Nanobody recognition of a HicB family protein

The surface in question belongs to a putative RNase H-like HicB family nuclease from bacteria. It joins a loop and short strand to a helical face where glutamates lie among nonpolar side chains and a histidine.

Target: MKGYVVVFEGDEASGYSAYSPDLPGVIAAGDTRGETEQLMWEAMIEHVAALREMGESVPEPATCADATVVDISAA

Starting nanobody: QVQLVESGGGSVQAGGSLRLSCAASGKLSSNYFVGWFRQAPGKEREGVAALDTFDGSTYYADSVKGRFTVSLDNAKNTVYLQMNSLKPEDTALYYCAAFQLIATKKGKGGRFAYWGQGTQVTVSA

Folding the sequences together gives this model.
């Protein structure tokens, strides 16, 4: 079973935020990477529970994630 | 803090079609779980259709599968519900809704639900 991809953005100076492409509607924000990761993990569990309570289907993990750097200055 | 405005409701004979629109004031991408709901007189509100705004996956109540299609126009920030082969039992007030959970220790976190005012669909025999 695939897990949900979580994307983290930010740095220690500005703080971090997180989201998951396959579980829309969950956003976490914290001061450090570790804090944000814990907040996101707890929020995803809570959001899945809320979707089930409303009678909605829970989205399944479907996204593969990769990252690369594209240098546009040579275009 | 998204505002939702439904439109496209109206009266139609059984077998007809209508397309509902839900225009959002804010971007609906991964920030919201978005769905369509309906409430017939004397009944509880029920989920009709939902859209995963990232990968385009769609989910439907059994009573509308094969007849209703939900879609998103990213350029217009608008969610659509195409309703075909309408039946009198589809008569209801239709709502677009967006749900969000924001996790933070600083202030404005929480669970948020945003509902439109609804648009009436009436299907006569």
């Amino acid at each position: 079973m695939k897990g949900y991809v979580v994307v983290f953005e930010g740095d220690e100076a500005s703080g971090y935020s997180a989201y998951s492409p396959d579980l829309p509607g969950v956003i976490a924000a914290g001061d450090t990477r570790g804090e944000t990761e814990q907040l996101m993990w707890e929020a995803m569990i809570e959001h899945v529970a809320a979707l089930r309570e409303m009678g909605e289907s829970v989205p399944e993990p479907a996204t593969c994630a990769d990252a690369t750097v594209v240098d546009i200055s040579a275009a | 803090q998204v505002q939702l405005v439904e439109s496209g409701g109206g009266s139609v004979q059984a077998g007809g079609s209508l397309r509902l629109s839900c225009a959002a004031s804010g971007k609906l991408s991964s920030n919201y779980f978005v769905g369509w709901f309906r409430q017939a007189p004397g009944k509880e509100r029920e989920g009709v259709a939902a859209l995963d705004t990232f990968d385009g996956s769609t989910y439907y109540a059994d009573s509308v599968k094969g007849r209703f299609t939900v879609s998103l126009d990213n350029a217009k920030n608008t969610v659509y519900l195409q309703m075909n082969s309408l039946k009198p039992e589809d008569t209801a007030l239709y709502y677009c809704a967006a749900f969000q959970l924001i996790a933070t220790k600083k202030g404005k976190g929480g669970r948020f639900a945003y509902w439109g005012q609804g648009t009436q669909v009436t299907v006569s025999a």

Numbering is sequential along each chain, with no antibody scheme applied. All structures and binding effects here, however believable, are computed rather than measured. Each round mutates the reference, the best nanobody so far. The first reference is the starting sequence, which has no reliably modelled position on the target.

Round 1. Ser29→Leu/Phe99→Arg/Ile102→Asn scores below the reference. CDR1 becomes greasier and the CDR3 loop more polar, but neither design docks reliably, so no contact explains the difference.

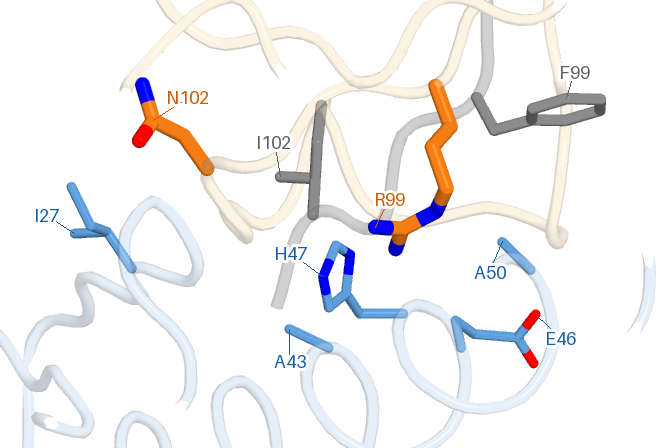
Phe99→Arg/Ile102→Asn near target Ile27, Glu46 and His47, with the old binder laid onto the new pose, old side chains gray, new ones orange and target residues blue. Only one of the repeated predictions is pictured each time, with dashes for its possible hydrogen bonds; the text follows the consensus of the predictions, so the two can differ.

Round 2. Ser29→Trp/Gln100→Gly/Ile102→Lys is expected to reduce affinity. A large ring in CDR1, with added flexibility and positive charge in CDR3, leaves the binding mode unresolved.

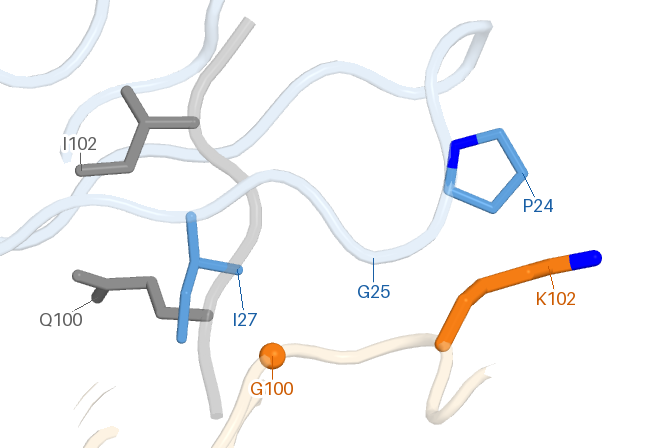
Gln100→Gly/Ile102→Lys near target Pro24, Gly25 and Ile27, with the old binder laid onto the new pose.

Round 3. Phe54→Val/Thr104→Ser/Lys106→Arg is computed to be unfavorable. CDR2 loses an aromatic ring and CDR3 changes conservatively, with no dependable interface emerging.

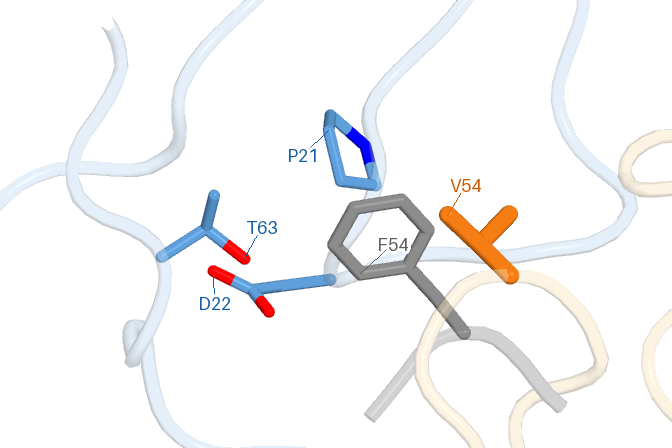
Phe54→Val near target Pro21, Asp22 and Thr63.

Round 4. Thr53→Met/Ile102→Phe/Thr104→Ser scores below the reference. Larger nonpolar side chains in CDR2 and CDR3 could offer more surface to bury, yet the model finds no convincing place for them.

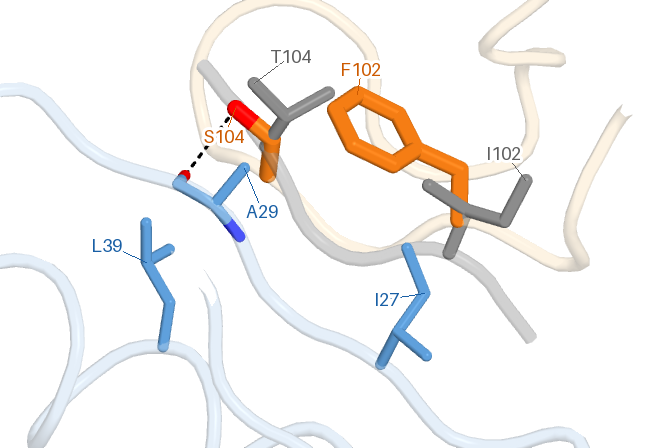
Ile102→Phe/Thr104→Ser near target Ile27, Ala29 and Leu39.

Round 5. For Tyr59→Ile/Thr104→Leu/Arg111→Tyr, the computed effect is unfavorable. It removes a CDR2 hydroxyl and a CDR3 positive charge, although uncertain docking prevents tying the result to either.

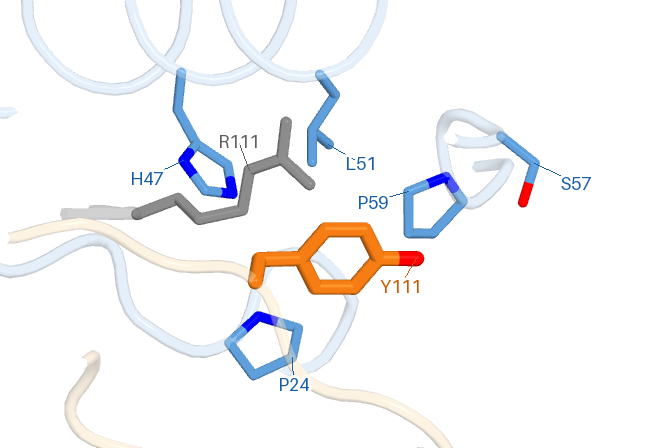
Arg111→Tyr near target Pro24, His47 and Leu51, with the old binder laid onto the new pose.

Round 6. Ser30→Gly/Asp55→Asn/Tyr59→Asn is expected to reduce affinity. CDR1 becomes more flexible, while CDR2 loses a charge and a ring. There are again no trustworthy contacts to compare.

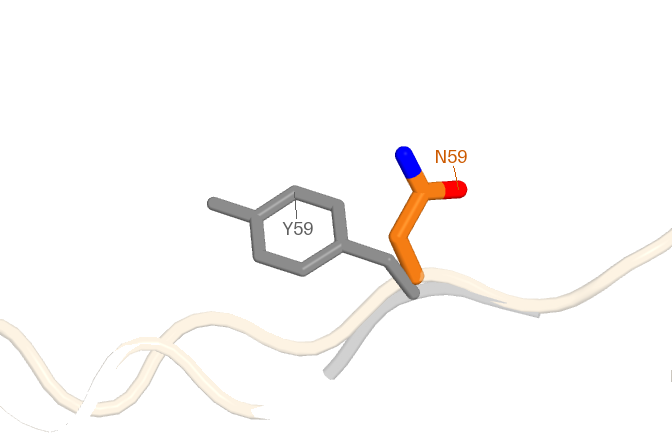
Tyr59→Asn, with the old binder laid onto the new pose and no target residue close enough to draw.

Round 7. Phe33→His/Asp52→Glu/Lys105→Ser scores below the reference, which remains the starting sequence. With one mutation in each CDR, including a longer acid at position 52, the nanobody still has no settled orientation.

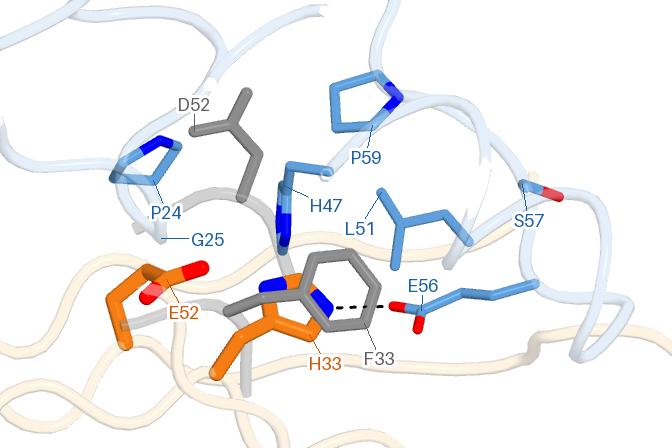
Phe33→His/Asp52→Glu near target Pro24, His47, Leu51 and Glu56.

Round 8. Asp52→Tyr/Phe99→Arg/Ile102→Asn is expected to enhance affinity greatly and becomes the reference. A defined complex now appears. Tyr52 in CDR2 rests against the target's His47 and hydrogen-bonds to it. Arg99 in CDR3 also bonds to His47 and to the target's Ala43 backbone, lying along Glu46 and His47, while Asn102 only grazes the target's Ile27. Tyrosine suits a histidine by offering both a ring and a hydroxyl, and arginine's charge plausibly suits the acidic helix. Round 1 included the same two CDR3 mutations, which suggests that Tyr52 matters, though it is never tested alone.

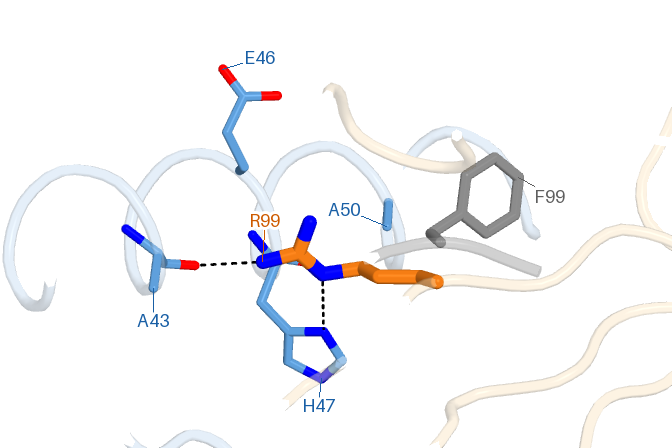
Phe99→Arg near target Ala43, Glu46, His47 and Ala50, with the old binder laid onto the new pose.

Round 9. Phe33→Val/Tyr52→Phe/Arg99→Ala scores far below the new reference and loses the defined complex. All three original residues meet the target's His47, with Phe33 also covering its Leu51. Shrinking the Phe33 side chain while deleting two hydrogen-bonding groups probably dismantles this cluster.

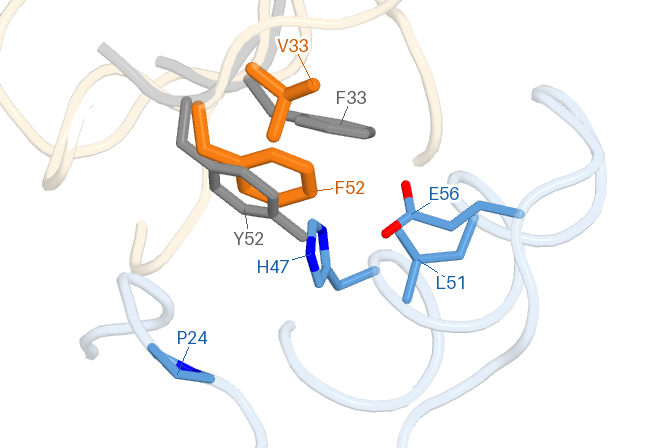
Phe33→Val/Tyr52→Phe near target His47, Leu51 and Glu56, with the variant laid onto the earlier pose.

Round 10. Ser30→Asp/Phe54→Gly/Arg111→Ser is computed to be strongly unfavorable, and docking becomes unreliable. Ser30 has no persistent contact in the reference, but Phe54 covers the target's Pro24 and Gly25. Arg111 lies along the target's Glu46, Ala49 and Ala50, bonding to Glu46 through its own backbone. Glycine and serine are probably too small to replace this packing.

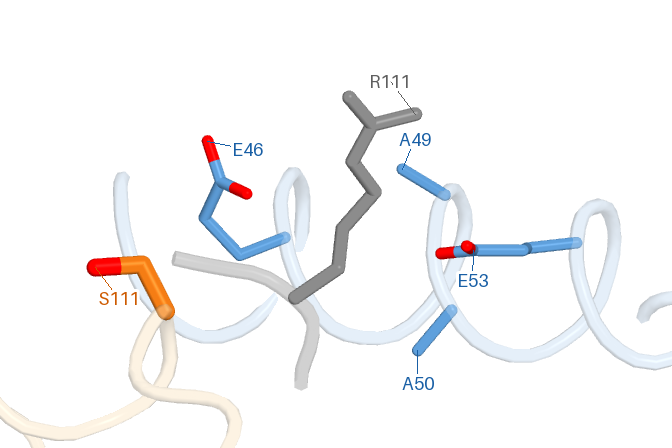
Arg111→Ser near target Glu46, Ala49, Ala50 and Glu53, with the variant laid onto the earlier pose.

Round 11. A large drop in affinity is expected for Asn102→Gln/Lys105→Asn/Phe112→Ala, which has no dependable pose. In the reference, Lys105 forms a salt bridge with the target's Asp31 and leans on Glu35, while Phe112 covers the target's Ala50. Losing that charge and ring seems likelier to matter than lengthening the marginal Asn102.

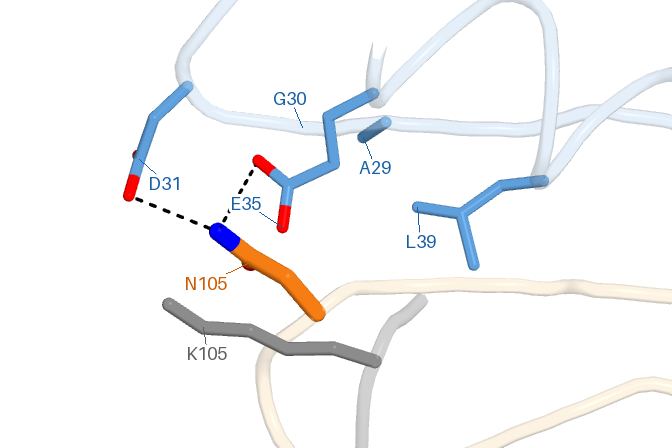
Lys105→Asn near target Ala29, Asp31, Glu35 and Leu39.

Round 12. Ser29→Leu/Phe33→Leu/Asn102→Leu scores about level with the reference, which is retained. Position 29 still has no lasting contact. Leu33 only brushes the target's His47 and Leu51, whereas Leu102 packs more fully than asparagine against its Ile27. The binder's Tyr52 and Leu101 leave His47, Tyr52 bonds to the target's Glu56 instead, and Phe112 reaches the target's Met54. Gains and losses appear to cancel.

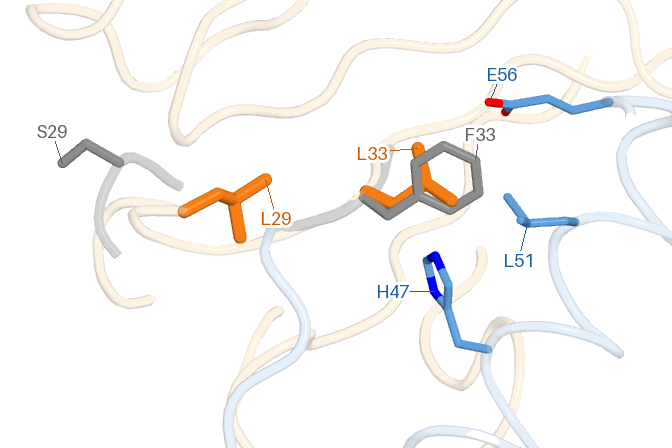
Ser29→Leu/Phe33→Leu near target His47, Leu51 and Glu56.

Round 13. Asn31→Ala/Tyr59→Leu/Gly110→Arg scores far below the reference, without a credible docking. Asn31 and Tyr59 had hydrogen-bonded to the target backbone at Gly25 and Gly55, respectively, and Tyr59 had packed across Met54 to Glu56. Neither replacement side chain can make such bonds. Arginine also adds bulk where Gly110 just skims the target's Glu46.

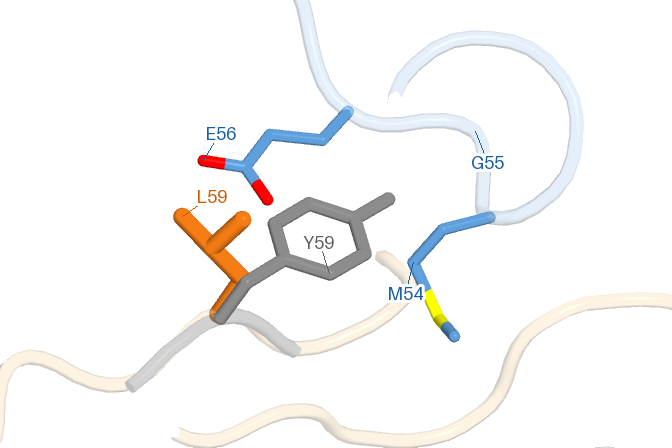
Tyr59→Leu near target Met54, Gly55 and Glu56, with the variant laid onto the earlier pose.

Round 14. Phe33→Leu/Tyr59→Gln/Leu101→Lys is expected to reduce affinity sharply, and the pose becomes uncertain. Leu33 was tolerated in round 12, so suspicion falls on the other two mutations. Glutamine lacks the ring that Tyr59 lays on the target's Met54 to Glu56 stretch. Lysine brings a charge to where Leu101 nestles against the target's Gly25, Val26 and His47.

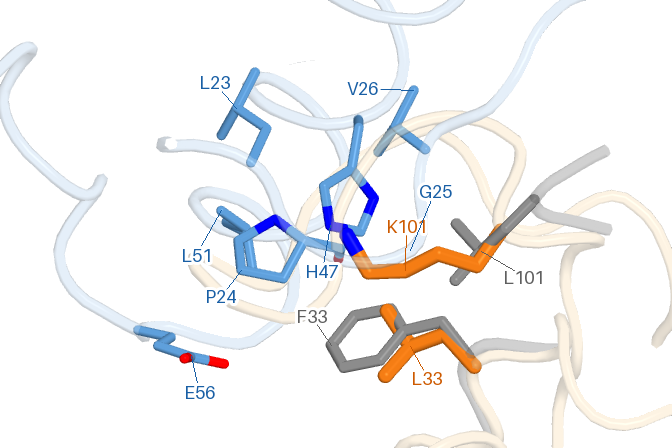
Phe33→Leu/Leu101→Lys near target Gly25, Val26, His47 and Leu51, with the variant laid onto the earlier pose.

Round 15. The computed effect of Arg99→Glu/Thr104→His/Arg111→Asn is strongly unfavorable, with no well-defined complex. Both arginines had flanked the target's Glu46, so removing them and introducing an acid plausibly turns attraction into repulsion. Thr104 had made only light contact with the target's Ala29 and Leu39.

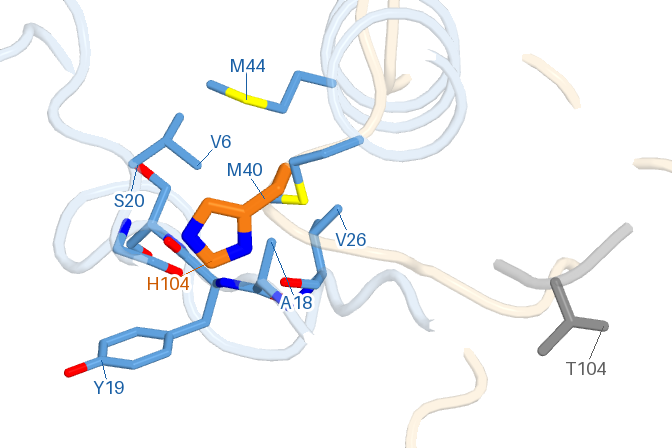
Thr104→His near target Tyr19, Val26, Met40 and Met44, with the variant laid onto the earlier pose.

Round 16. Tyr52→Phe/Tyr59→Thr/Leu101→Ile scores far below the reference and no longer docks convincingly. Phenylalanine cannot keep the hydrogen bond to the target's His47, and threonine is probably too short to span its Met54 to Glu56. Isoleucine branches close to the backbone, which may disturb the main-chain bond between binder position 101 and the target's Ile27.

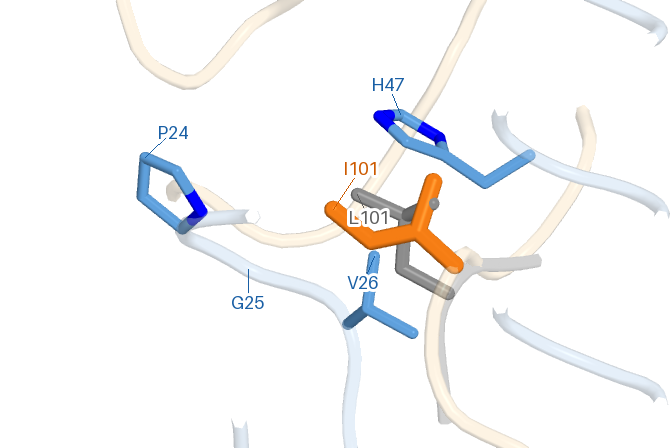
Leu101→Ile near target Pro24, Gly25, Val26 and His47.

Round 17. Arg99→Ala/Ala103→Thr/Lys108→Glu is computed to be highly unfavorable, leaving no reliable interface. Alanine gives up the Arg99 bonds to the target's Ala43 and His47. Ala103 had paired backbone to backbone with the target's Ile27 and Ala29 and packed on Ala28, a fit threonine may crowd. Glu108 reverses the charge of a lysine that lay on the target's Leu39 and paired with its Glu42.

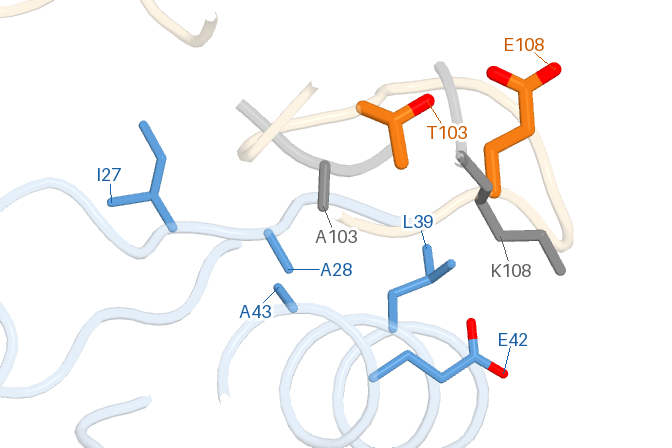
Ala103→Thr/Lys108→Glu near target Ile27, Ala28, Leu39 and Glu42.

Round 18. Phe54→Tyr/Lys105→Trp/Gly110→Arg is expected to reduce affinity greatly, and the binding mode is again unresolved. Tryptophan cannot replace the Lys105 salt bridge to the target's Asp31. The hydroxyl added near the target's Pro24 and Gly25, or the bulk near its Glu46, may also contribute.

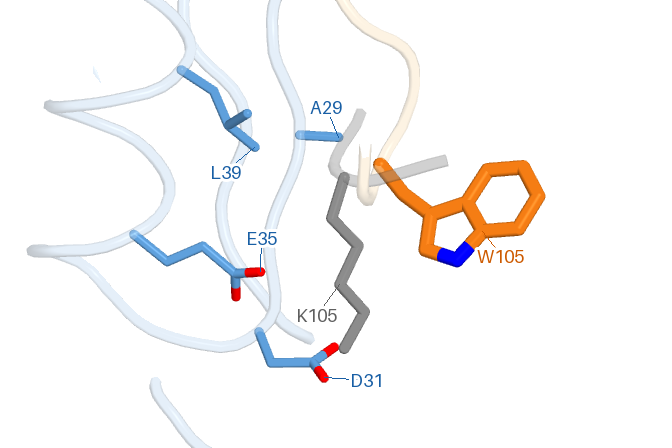
Lys105→Trp near target Ala29, Asp31, Glu35 and Leu39.

Round 19. Ser29→Leu/Gln100→Asp/Gly109→Pro scores above the reference and replaces it. None of these positions holds a steady target contact before or after. Elsewhere, the binder's Arg111 gains a salt bridge to the target's Glu53, while Lys108 loses its bridge to Glu42. Proline may stiffen CDR3 in a useful shape, but the contacts do not establish a cause.

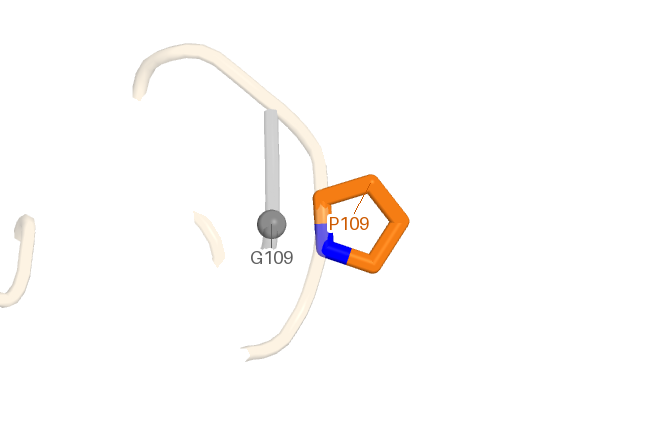
Gly109→Pro, with no target residue close enough to draw.

The best design overall combines the mutations of rounds 8 and 19. It scores far above the start, and its predicted interface is moderately confident.

Final nanobody: QVQLVESGGGSVQAGGSLRLSCAASGKLLSNYFVGWFRQAPGKEREGVAALYTFDGSTYYADSVKGRFTVSLDNAKNTVYLQMNSLKPEDTALYYCAARDLNATKKGKPGRFAYWGQGTQVTVSA

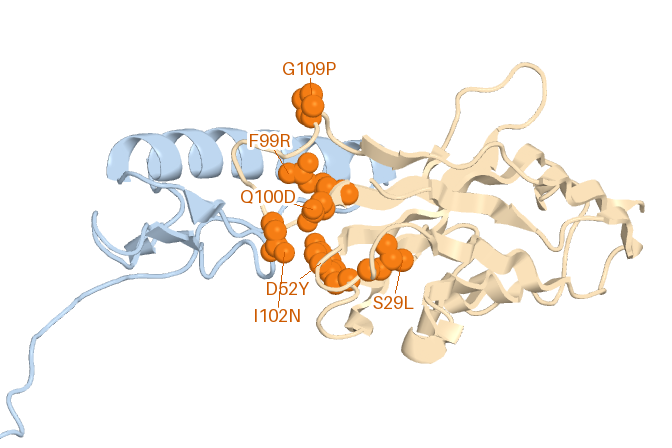
The final complex, with the target pale blue, the binder pale orange and side chains that differ from the start shown as orange spheres.

The predictions favor a binder that surrounds the target's His47 with Tyr52, Arg99 and nonpolar side chains at 33 and 101. Along the target's loop and strand, they favor backbone pairing through Leu101 and a small Ala103, supported by a hydrogen bond from Asn31 and the ring of Phe54. Tyr59 supplies both packing and a hydrogen bond at the target's Gly55. The binder's Phe112 covers the target's Ala50, and binder Ala50 and framework Phe37 meet the target's Met54. Positive side chains answer the acids, with Lys105 facing the target's Asp31, and Arg111 and framework Arg45 facing its Glu53.

The modelled results argue against combinations that strip the hydroxyl from Tyr52, replace Tyr59, shrink the contacting aromatics drastically, remove or reverse these positive charges, or crowd positions 103 and 110. Positions 29 and 102 appear more forgiving. Because every round changes three residues together, these preferences are inferences rather than isolated effects.